Side-chain swaps in a nanobody against a Thalassomonas secreted protein

The nanobody covered a mostly helical surface on a secreted protein from Thalassomonas, where a hydrophobic patch lay among charged and polar side chains. All structures and binding effects here were computed, and none of the binders was made or assayed.

Target sequence: MSYSPVASALIALLACQDSAILQIAKASTPEKKAYFQRQEAKIMCCFLDLLNELSEEGQQQILKVVKVEI

Starting nanobody: QVQLVESGGGLVQPGGSLRLSCAASGFTISDYRMSWVRQAPGEGFEWVSSIFPDGLTFDGDSAKGRFTTSRDDAKNTLYLQMSNLQPEDTGVYYCATRDNDDDPRYPYSWGQGTQVTVSS

A model of the two together, with the target as the first chain:
Amino acid sequence: MSYSPVASALIALLACQDSAILQIAKASTPEKKAYFQRQEAKIMCCFLDLLNELSEEGQQQILKVVKVEI
Amino acid sequence: QVQLVESGGGLVQPGGSLRLSCAASGFTISDYRMSWVRQAPGEGFEWVSSIFPDGLTFDGDSAKGRFTTSRDDAKNTLYLQMSNLQPEDTGVYYCATRDNDDDPRYPYSWGQGTQVTVSS
């Protein structure tokens, strides 16, 4: 995980997400803001595409899931 | 600590409606982009929708025209109103946000999920 292709791609997606967030903050018009918001939301799709290529064990290792048992 | 708890799932007939809730604690949801994600049994994860701090929403293809994402900031709670549900909508629904912790192994915080089952 620390140097796997999937880990490297996840790090790159986080950097892309940070760039999109900066563009949202810099946007001079509502149309530009909405465009970058859509791009930032689509990074979740890319993340899920990568996640879906992993085994169930690999998916669990990447997901931060809080279990509540009553 | 960040915690997300989904609820409101259940068994419905095709064409039915459900409203899912995601109660958040440890952070203010109106400061972050929040998302709904689902996973059908034996299938991959699918993005459903996202809502931004300014209230603007974006929907995945499966949600367009049928699902509405909203937020109650006073209750720190995210909602997904689902209508015209079909068997293909069956799955576990999670709410998720980007975790601002600096641990790349866990880039998102997710809840336990709530089961939605659509069957006649």
């Amino acid at each position: 995980m620390s140097y796997s292709p999937v880990a490297s791609a996840l790090i790159a997606l986080l950097a892309c997400q940070d760039s999109a967030i900066l563009q949202i903050a810099k946007a001079s018009t509502p149309e530009k803001k909405a465009y970058f918001q859509r791009q930032e939301a689509k990074i979740m799709c890319c993340f899920l595409d990568l996640l879906n290529e992993l085994s169930e064990e690999g998916q669990q290792q990447i997901l931060k899931v809080v279990k509540v048992e009553i | 600590q960040v915690q997300l708890v989904e609820s409101g799932g259940g068994l419905v007939q095709p064409g039915g409606s459900l409203r899912l809730s995601c109660a958040a604690s440890g952070f203010t949801i109106s400061d972050y982009r929040m998302s709904w994600v689902r996973q059908a049994p034996g299938e991959g994860f699918e993005w459903v929708s996202s809502i931004f701090p300014d209230g603007l929403t974006f929907d995945g293809d499966s949600a367009k025209g049928r699902f509405t994402t909203s937020r109650d900031d006073a209750k720190n709670t995210l909602y997904l109103q689902m209508s015209n549900l079909q068997p293909e909508d069956t799955g576990v629904y999670y709410c998720a946000t980007r975790d601002n912790d600096d641990d790349p192994r866990y880039p998102y915080s997710w809840g336990q999920g709530t089961q939605v089952t659509v069957s006649s």

Numbering ran sequentially along each chain. Initially, binder framework residues V37, F45, W47 and W110 covered the patch around target M44, L48 and L63. CDR2 lay near target Q37 and E40, and CDR3 reached target L14, D18 and K64. Each variant was built on the best design so far, called the reference.

Swapping R to G at position 33 and F to Y at position 52 left predicted affinity about the same. Binder R33 gave up its salt bridge to target E40, while Y52 hydrogen-bonded to that glutamate and the backbone of target Q37. The gain may have offset the loss, and neither swap was kept.

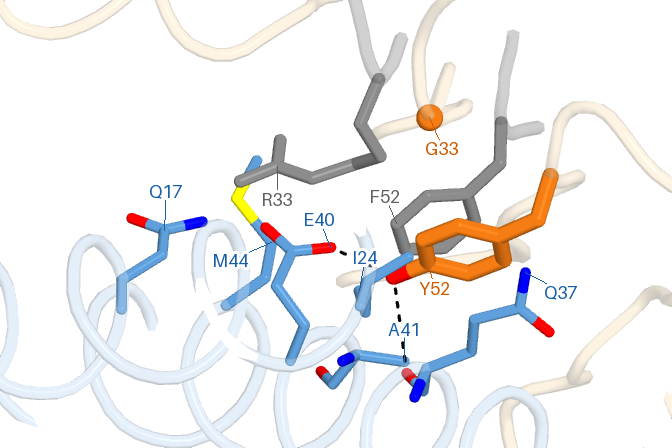
F to Y at position 52 and R to G at position 33 near target Q37 and E40, with old side chains gray, new ones orange and target residues blue. Each close-up shows one of several predicted models, with close polar atoms joined by dashes; a bond that most other predictions lack is treated as absent in the text.

The variant with S to G at position 35 and D to E at position 54 was inferior by the score. Binder S35 had only grazed target M44, whereas D54 had bonded to target K33 and Q37. The longer glutamate may have fitted poorly, but the variant could not be placed reliably.

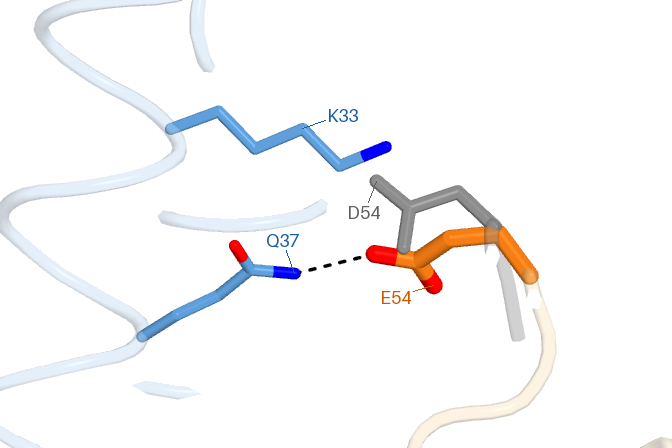
D to E at position 54, beside target K33 and Q37.

Together, R to F at position 98 and Y to V at position 106 were expected to reduce affinity. Binder R98 had formed a salt bridge with target D18, and Y106 had rested on target L63 and K64. Losing the charge or the tyrosine ring could have mattered, though no dependable pose emerged.

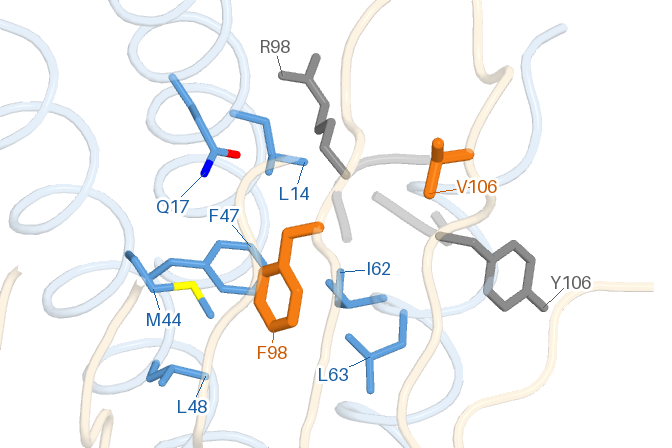
R to F at position 98 and Y to V at position 106, near target L14, Q17 and L63.

With L to T at position 56 and F to L at position 58, predicted affinity was higher, and this variant became the reference. Both old side chains had touched target A34. Now T56 met target Q37, and L58 retained target Q37 and R38. Elsewhere, binder Y108 gained a backbone hydrogen bond to target K64. The smaller pair perhaps let the nanobody settle better against the helix.

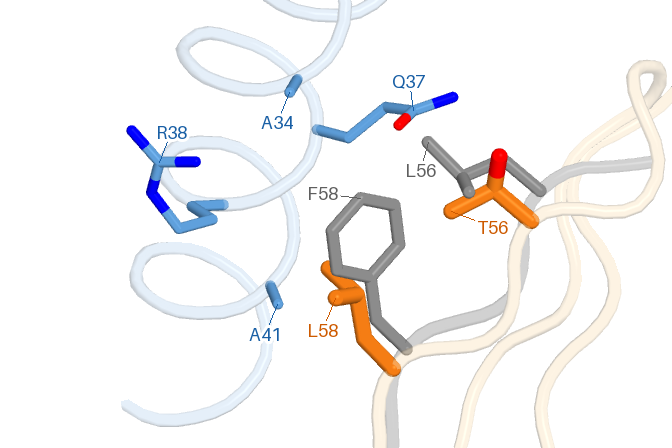
L to T at position 56 and F to L at position 58, along target A34, Q37 and R38.

F to R at position 52 with Y to E at position 106 was computed to be strongly unfavorable. Binder F52 had lain against target I24, Q37 and E40, and Y106 against target K64. The new charges apparently could not replace the rings despite opposite charges nearby, but the modelled pose was too uncertain to interpret.

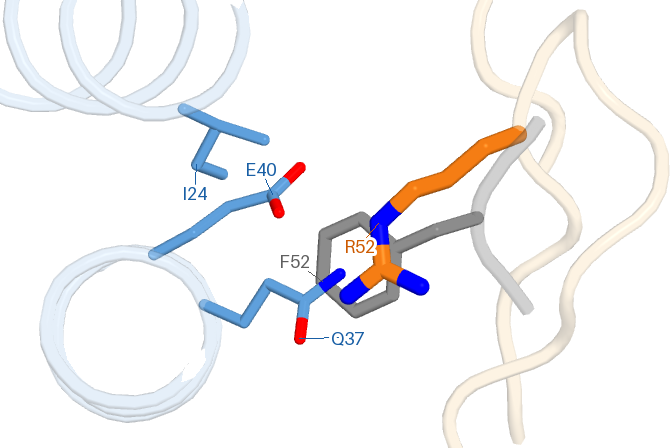
F to R at position 52, with target I24, Q37 and E40.

R to K at position 33 with F to W at position 52 was comparable by the score, so the reference stood. Lysine preserved the salt bridge to target E40. Tryptophan still covered target Q37 and E40, trading contact with target I24 for a hydrogen bond to the glutamate. Similar chemistry seemed to do a similar job at both positions.

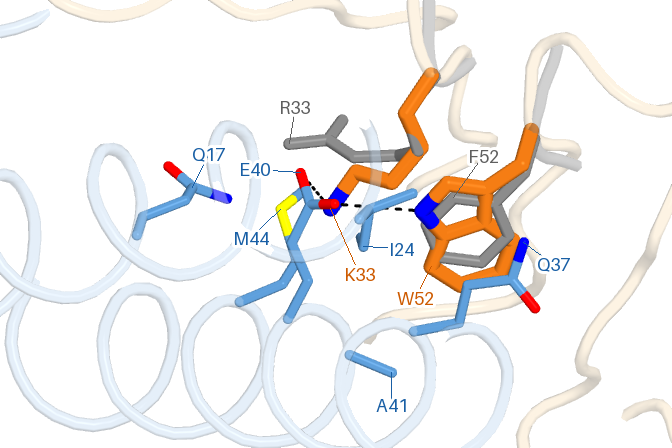
F to W at position 52 and R to K at position 33, near target I24, Q37 and E40.

After F to P at position 52 and Y to N at position 106, predicted affinity was much lower. The rings that had met target I24, Q37, E40 and K64 were gone, and no trustworthy pose remained. Proline may also have distorted the CDR2 backbone.

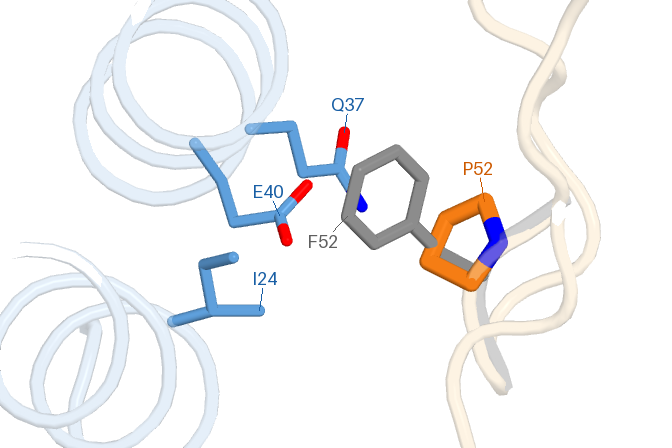
F to P at position 52, overlaid on the reference pose beside target I24, Q37 and E40.

Swapping R to L at position 98 and D to F at position 99 was computed to be roughly neutral, and the pair was not adopted. Salt bridges to target D18 and K64 disappeared. The leucine touched target Q17, and the phenylalanine found no lasting partner. Those bridges may have contributed little, as is common for charges exposed to water.

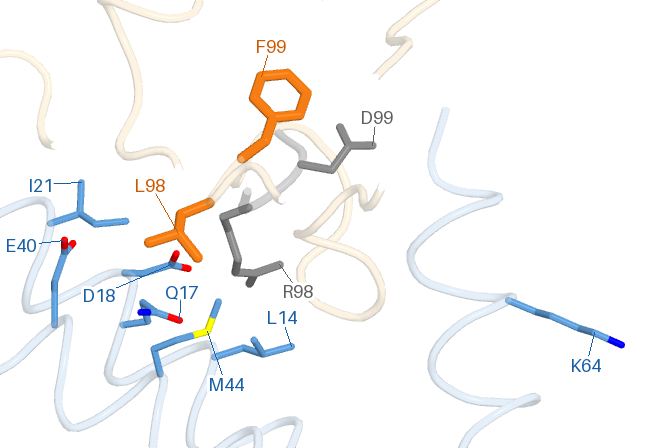
R to L at position 98 and D to F at position 99, near target Q17, D18 and K64.

R to S at position 33 with Y to W at position 108 hardly moved predicted affinity, leaving the reference in place. Serine held target E40 through a hydrogen bond instead of a salt bridge. Tryptophan kept the tyrosine's contacts with target L14, M44 and F47 and added V66, but lost hydrogen bonds to target Q17 and K64, possibly an even exchange.

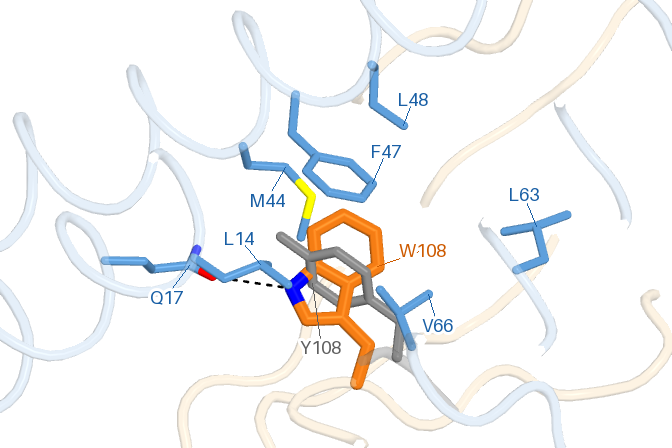
Y to W at position 108, among target L14, M44, F47 and V66.

The combination of F to I at position 52 and Y to T at position 106 was expected to reduce affinity. Isoleucine reached only target I24, and threonine no longer met target K64. Binder D54 also lost its hydrogen bond to target Q37, and T56 and L58 shed contacts with the same helix. This suggested that a ring at 52 helped seat CDR2, although the swap at 106 could have shared the blame.

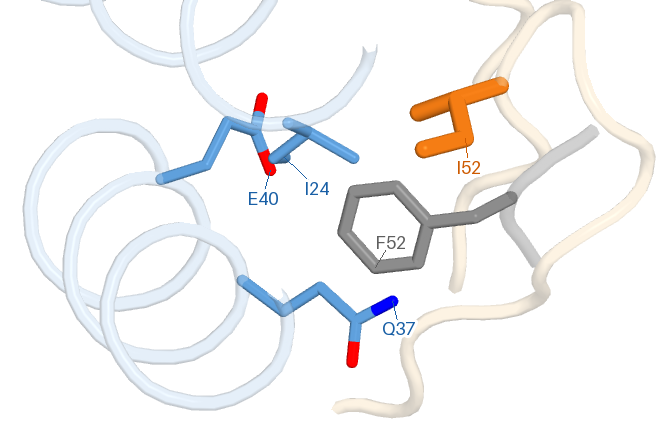
F to I at position 52, next to target I24, Q37 and E40.

F to Y at position 52 with Y to S at position 108 was expected to enhance affinity, and both entered the reference. Y52 kept the ring's contacts with target I24, Q37 and E40 and added hydrogen bonds to E40 and the Q37 backbone. Serine gave up the packing against target L14, M44 and F47, and the pose shifted. A hydroxyl plausibly suited the polar site around position 52, but the effects of the two swaps could not be separated.

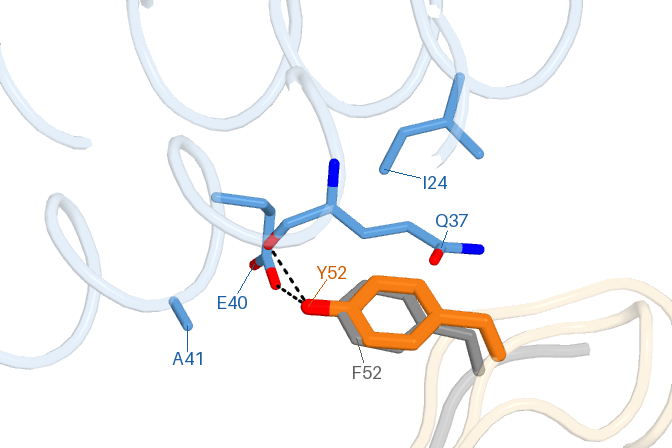
F to Y at position 52, with target I24, Q37, E40 and A41.

With Y to H at position 106 and S to W at position 108, predicted affinity was essentially unchanged, and neither was retained. Binder Y106 had no stable contact in this reference, and histidine merely brushed target K64. Tryptophan met target L14, Q17 and M44 in an altered pose, so extra packing there did not by itself explain the outcome.

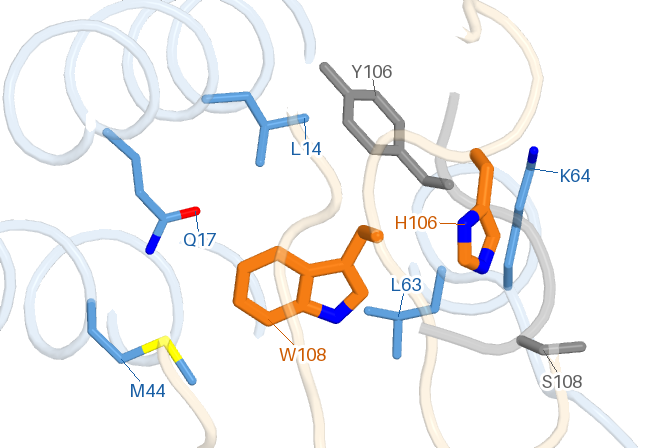
S to W at position 108 and Y to H at position 106 near target L14, M44 and K64, with the reference overlaid on the new pose.

R to L at position 33 and S to L at position 108 gave a variant level with the reference by the score, and it was set aside. L33 lay against target I21 and E40 without the salt bridge. As the binder moved, L108 reached target F47 and V66, with a backbone hydrogen bond to the latter. Both positions appeared tolerant of quite different side chains.

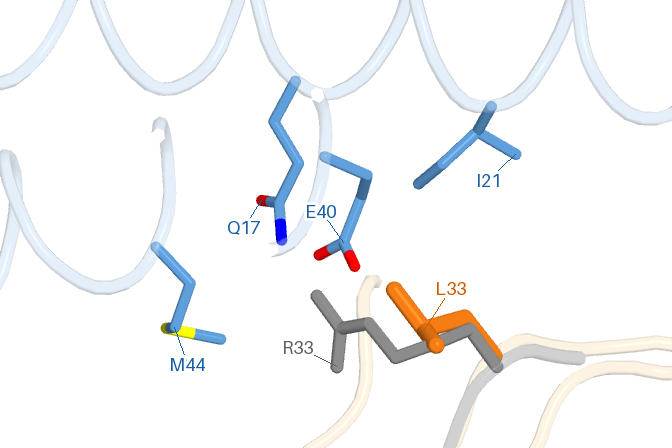
R to L at position 33, beside target I21 and E40.

R to G at position 33 with P to K at position 107 was computed to be favorable and became the reference. Glycine dropped the salt bridge to target E40, which already had binder Y52 as a partner. Where proline had touched target K67, lysine paired with target D18, and binder S108 gained a backbone hydrogen bond to target V68. The new charge, a freer loop or the room left at 33 could each have helped.

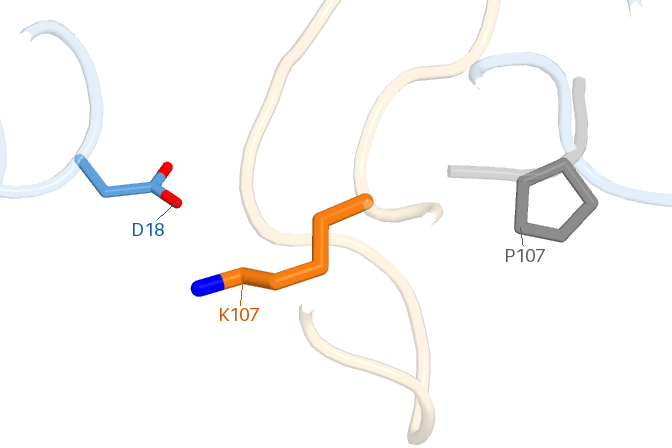
P to K at position 107 beside target D18, with the earlier binder overlaid on the new pose.

Following Y to W at position 106 and K to V at position 107, predicted affinity was lower. Tyrosine had rested on target V65, whereas tryptophan made no consistent contact. Valine lost the salt bridge to target D18 and only skimmed target V66. Either loss might have accounted for the decline.

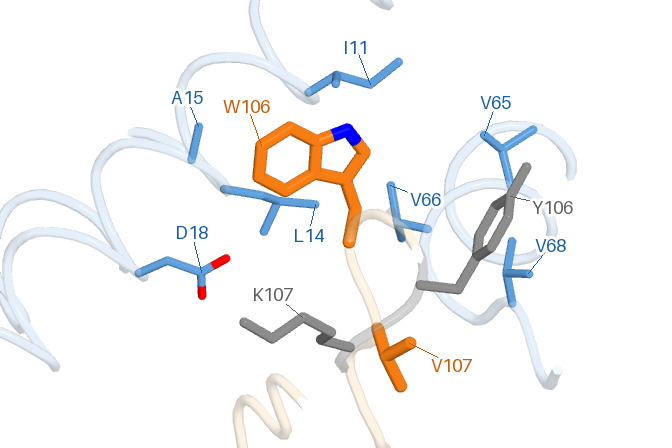
Y to W at position 106 and K to V at position 107, near target D18, V65 and V66.

P to G at position 104 with K to V at position 107 left predicted affinity about where it was, and the reference stayed. Binder P104 had scarcely touched target D18, and glycine made no regular contact. The lysine's salt bridge vanished again, but valine met target E69 and binder Y106 met target D18. The bridge therefore looked dispensable, and the previous decline may have owed more to W106, unless glycine compensated here.

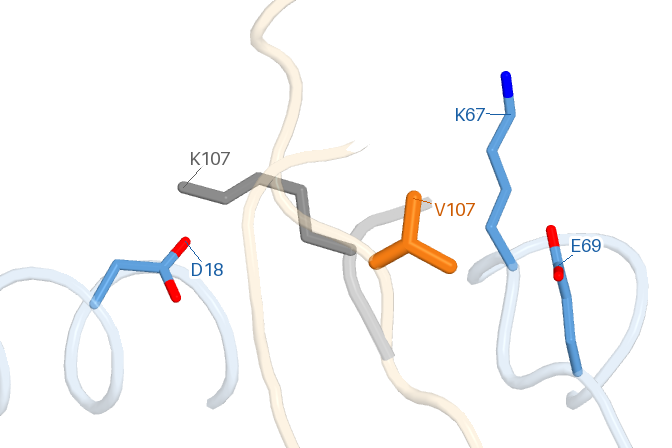
K to V at position 107, with target D18, K67 and E69.

The best design carried G33, Y52, T56, L58, K107 and S108. Its predicted affinity was far higher than that of the starting nanobody, and its interface was modelled with confidence.

Final nanobody: QVQLVESGGGLVQPGGSLRLSCAASGFTISDYGMSWVRQAPGEGFEWVSSIYPDGTTLDGDSAKGRFTTSRDDAKNTLYLQMSNLQPEDTGVYYCATRDNDDDPRYKSSWGQGTQVTVSS

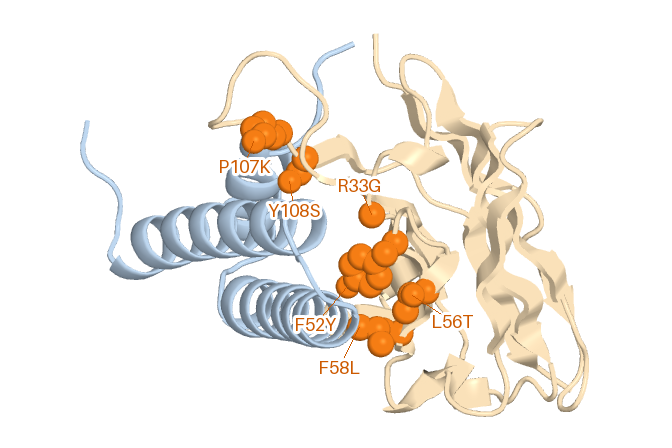
The final complex, with the target pale blue, the binder pale orange and side chains that differ from the start as orange spheres.

The predictions favored a binder whose hydrophobic framework residues V37, F45, W47 and W110 covered target M44, L48, L51 and L63, although these were never varied. In CDR2 they favored an aromatic ring at 52, preferably tyrosine bonding to target Q37 and E40, with aspartate at 54 facing target K33 and the smaller threonine and leucine at 56 and 58. In CDR3 they favored tyrosine at 106 and a backbone at 108 paired with target V66 and V68. Positive charges at 98 and 107 suited target D18, though each could be replaced in some setting, and positions 33 and 108 accepted varied side chains. The combinations to avoid, each tested only as a pair, were non-aromatic residues at both 52 and 106, G35 with E54, F98 with V106, and W106 with V107.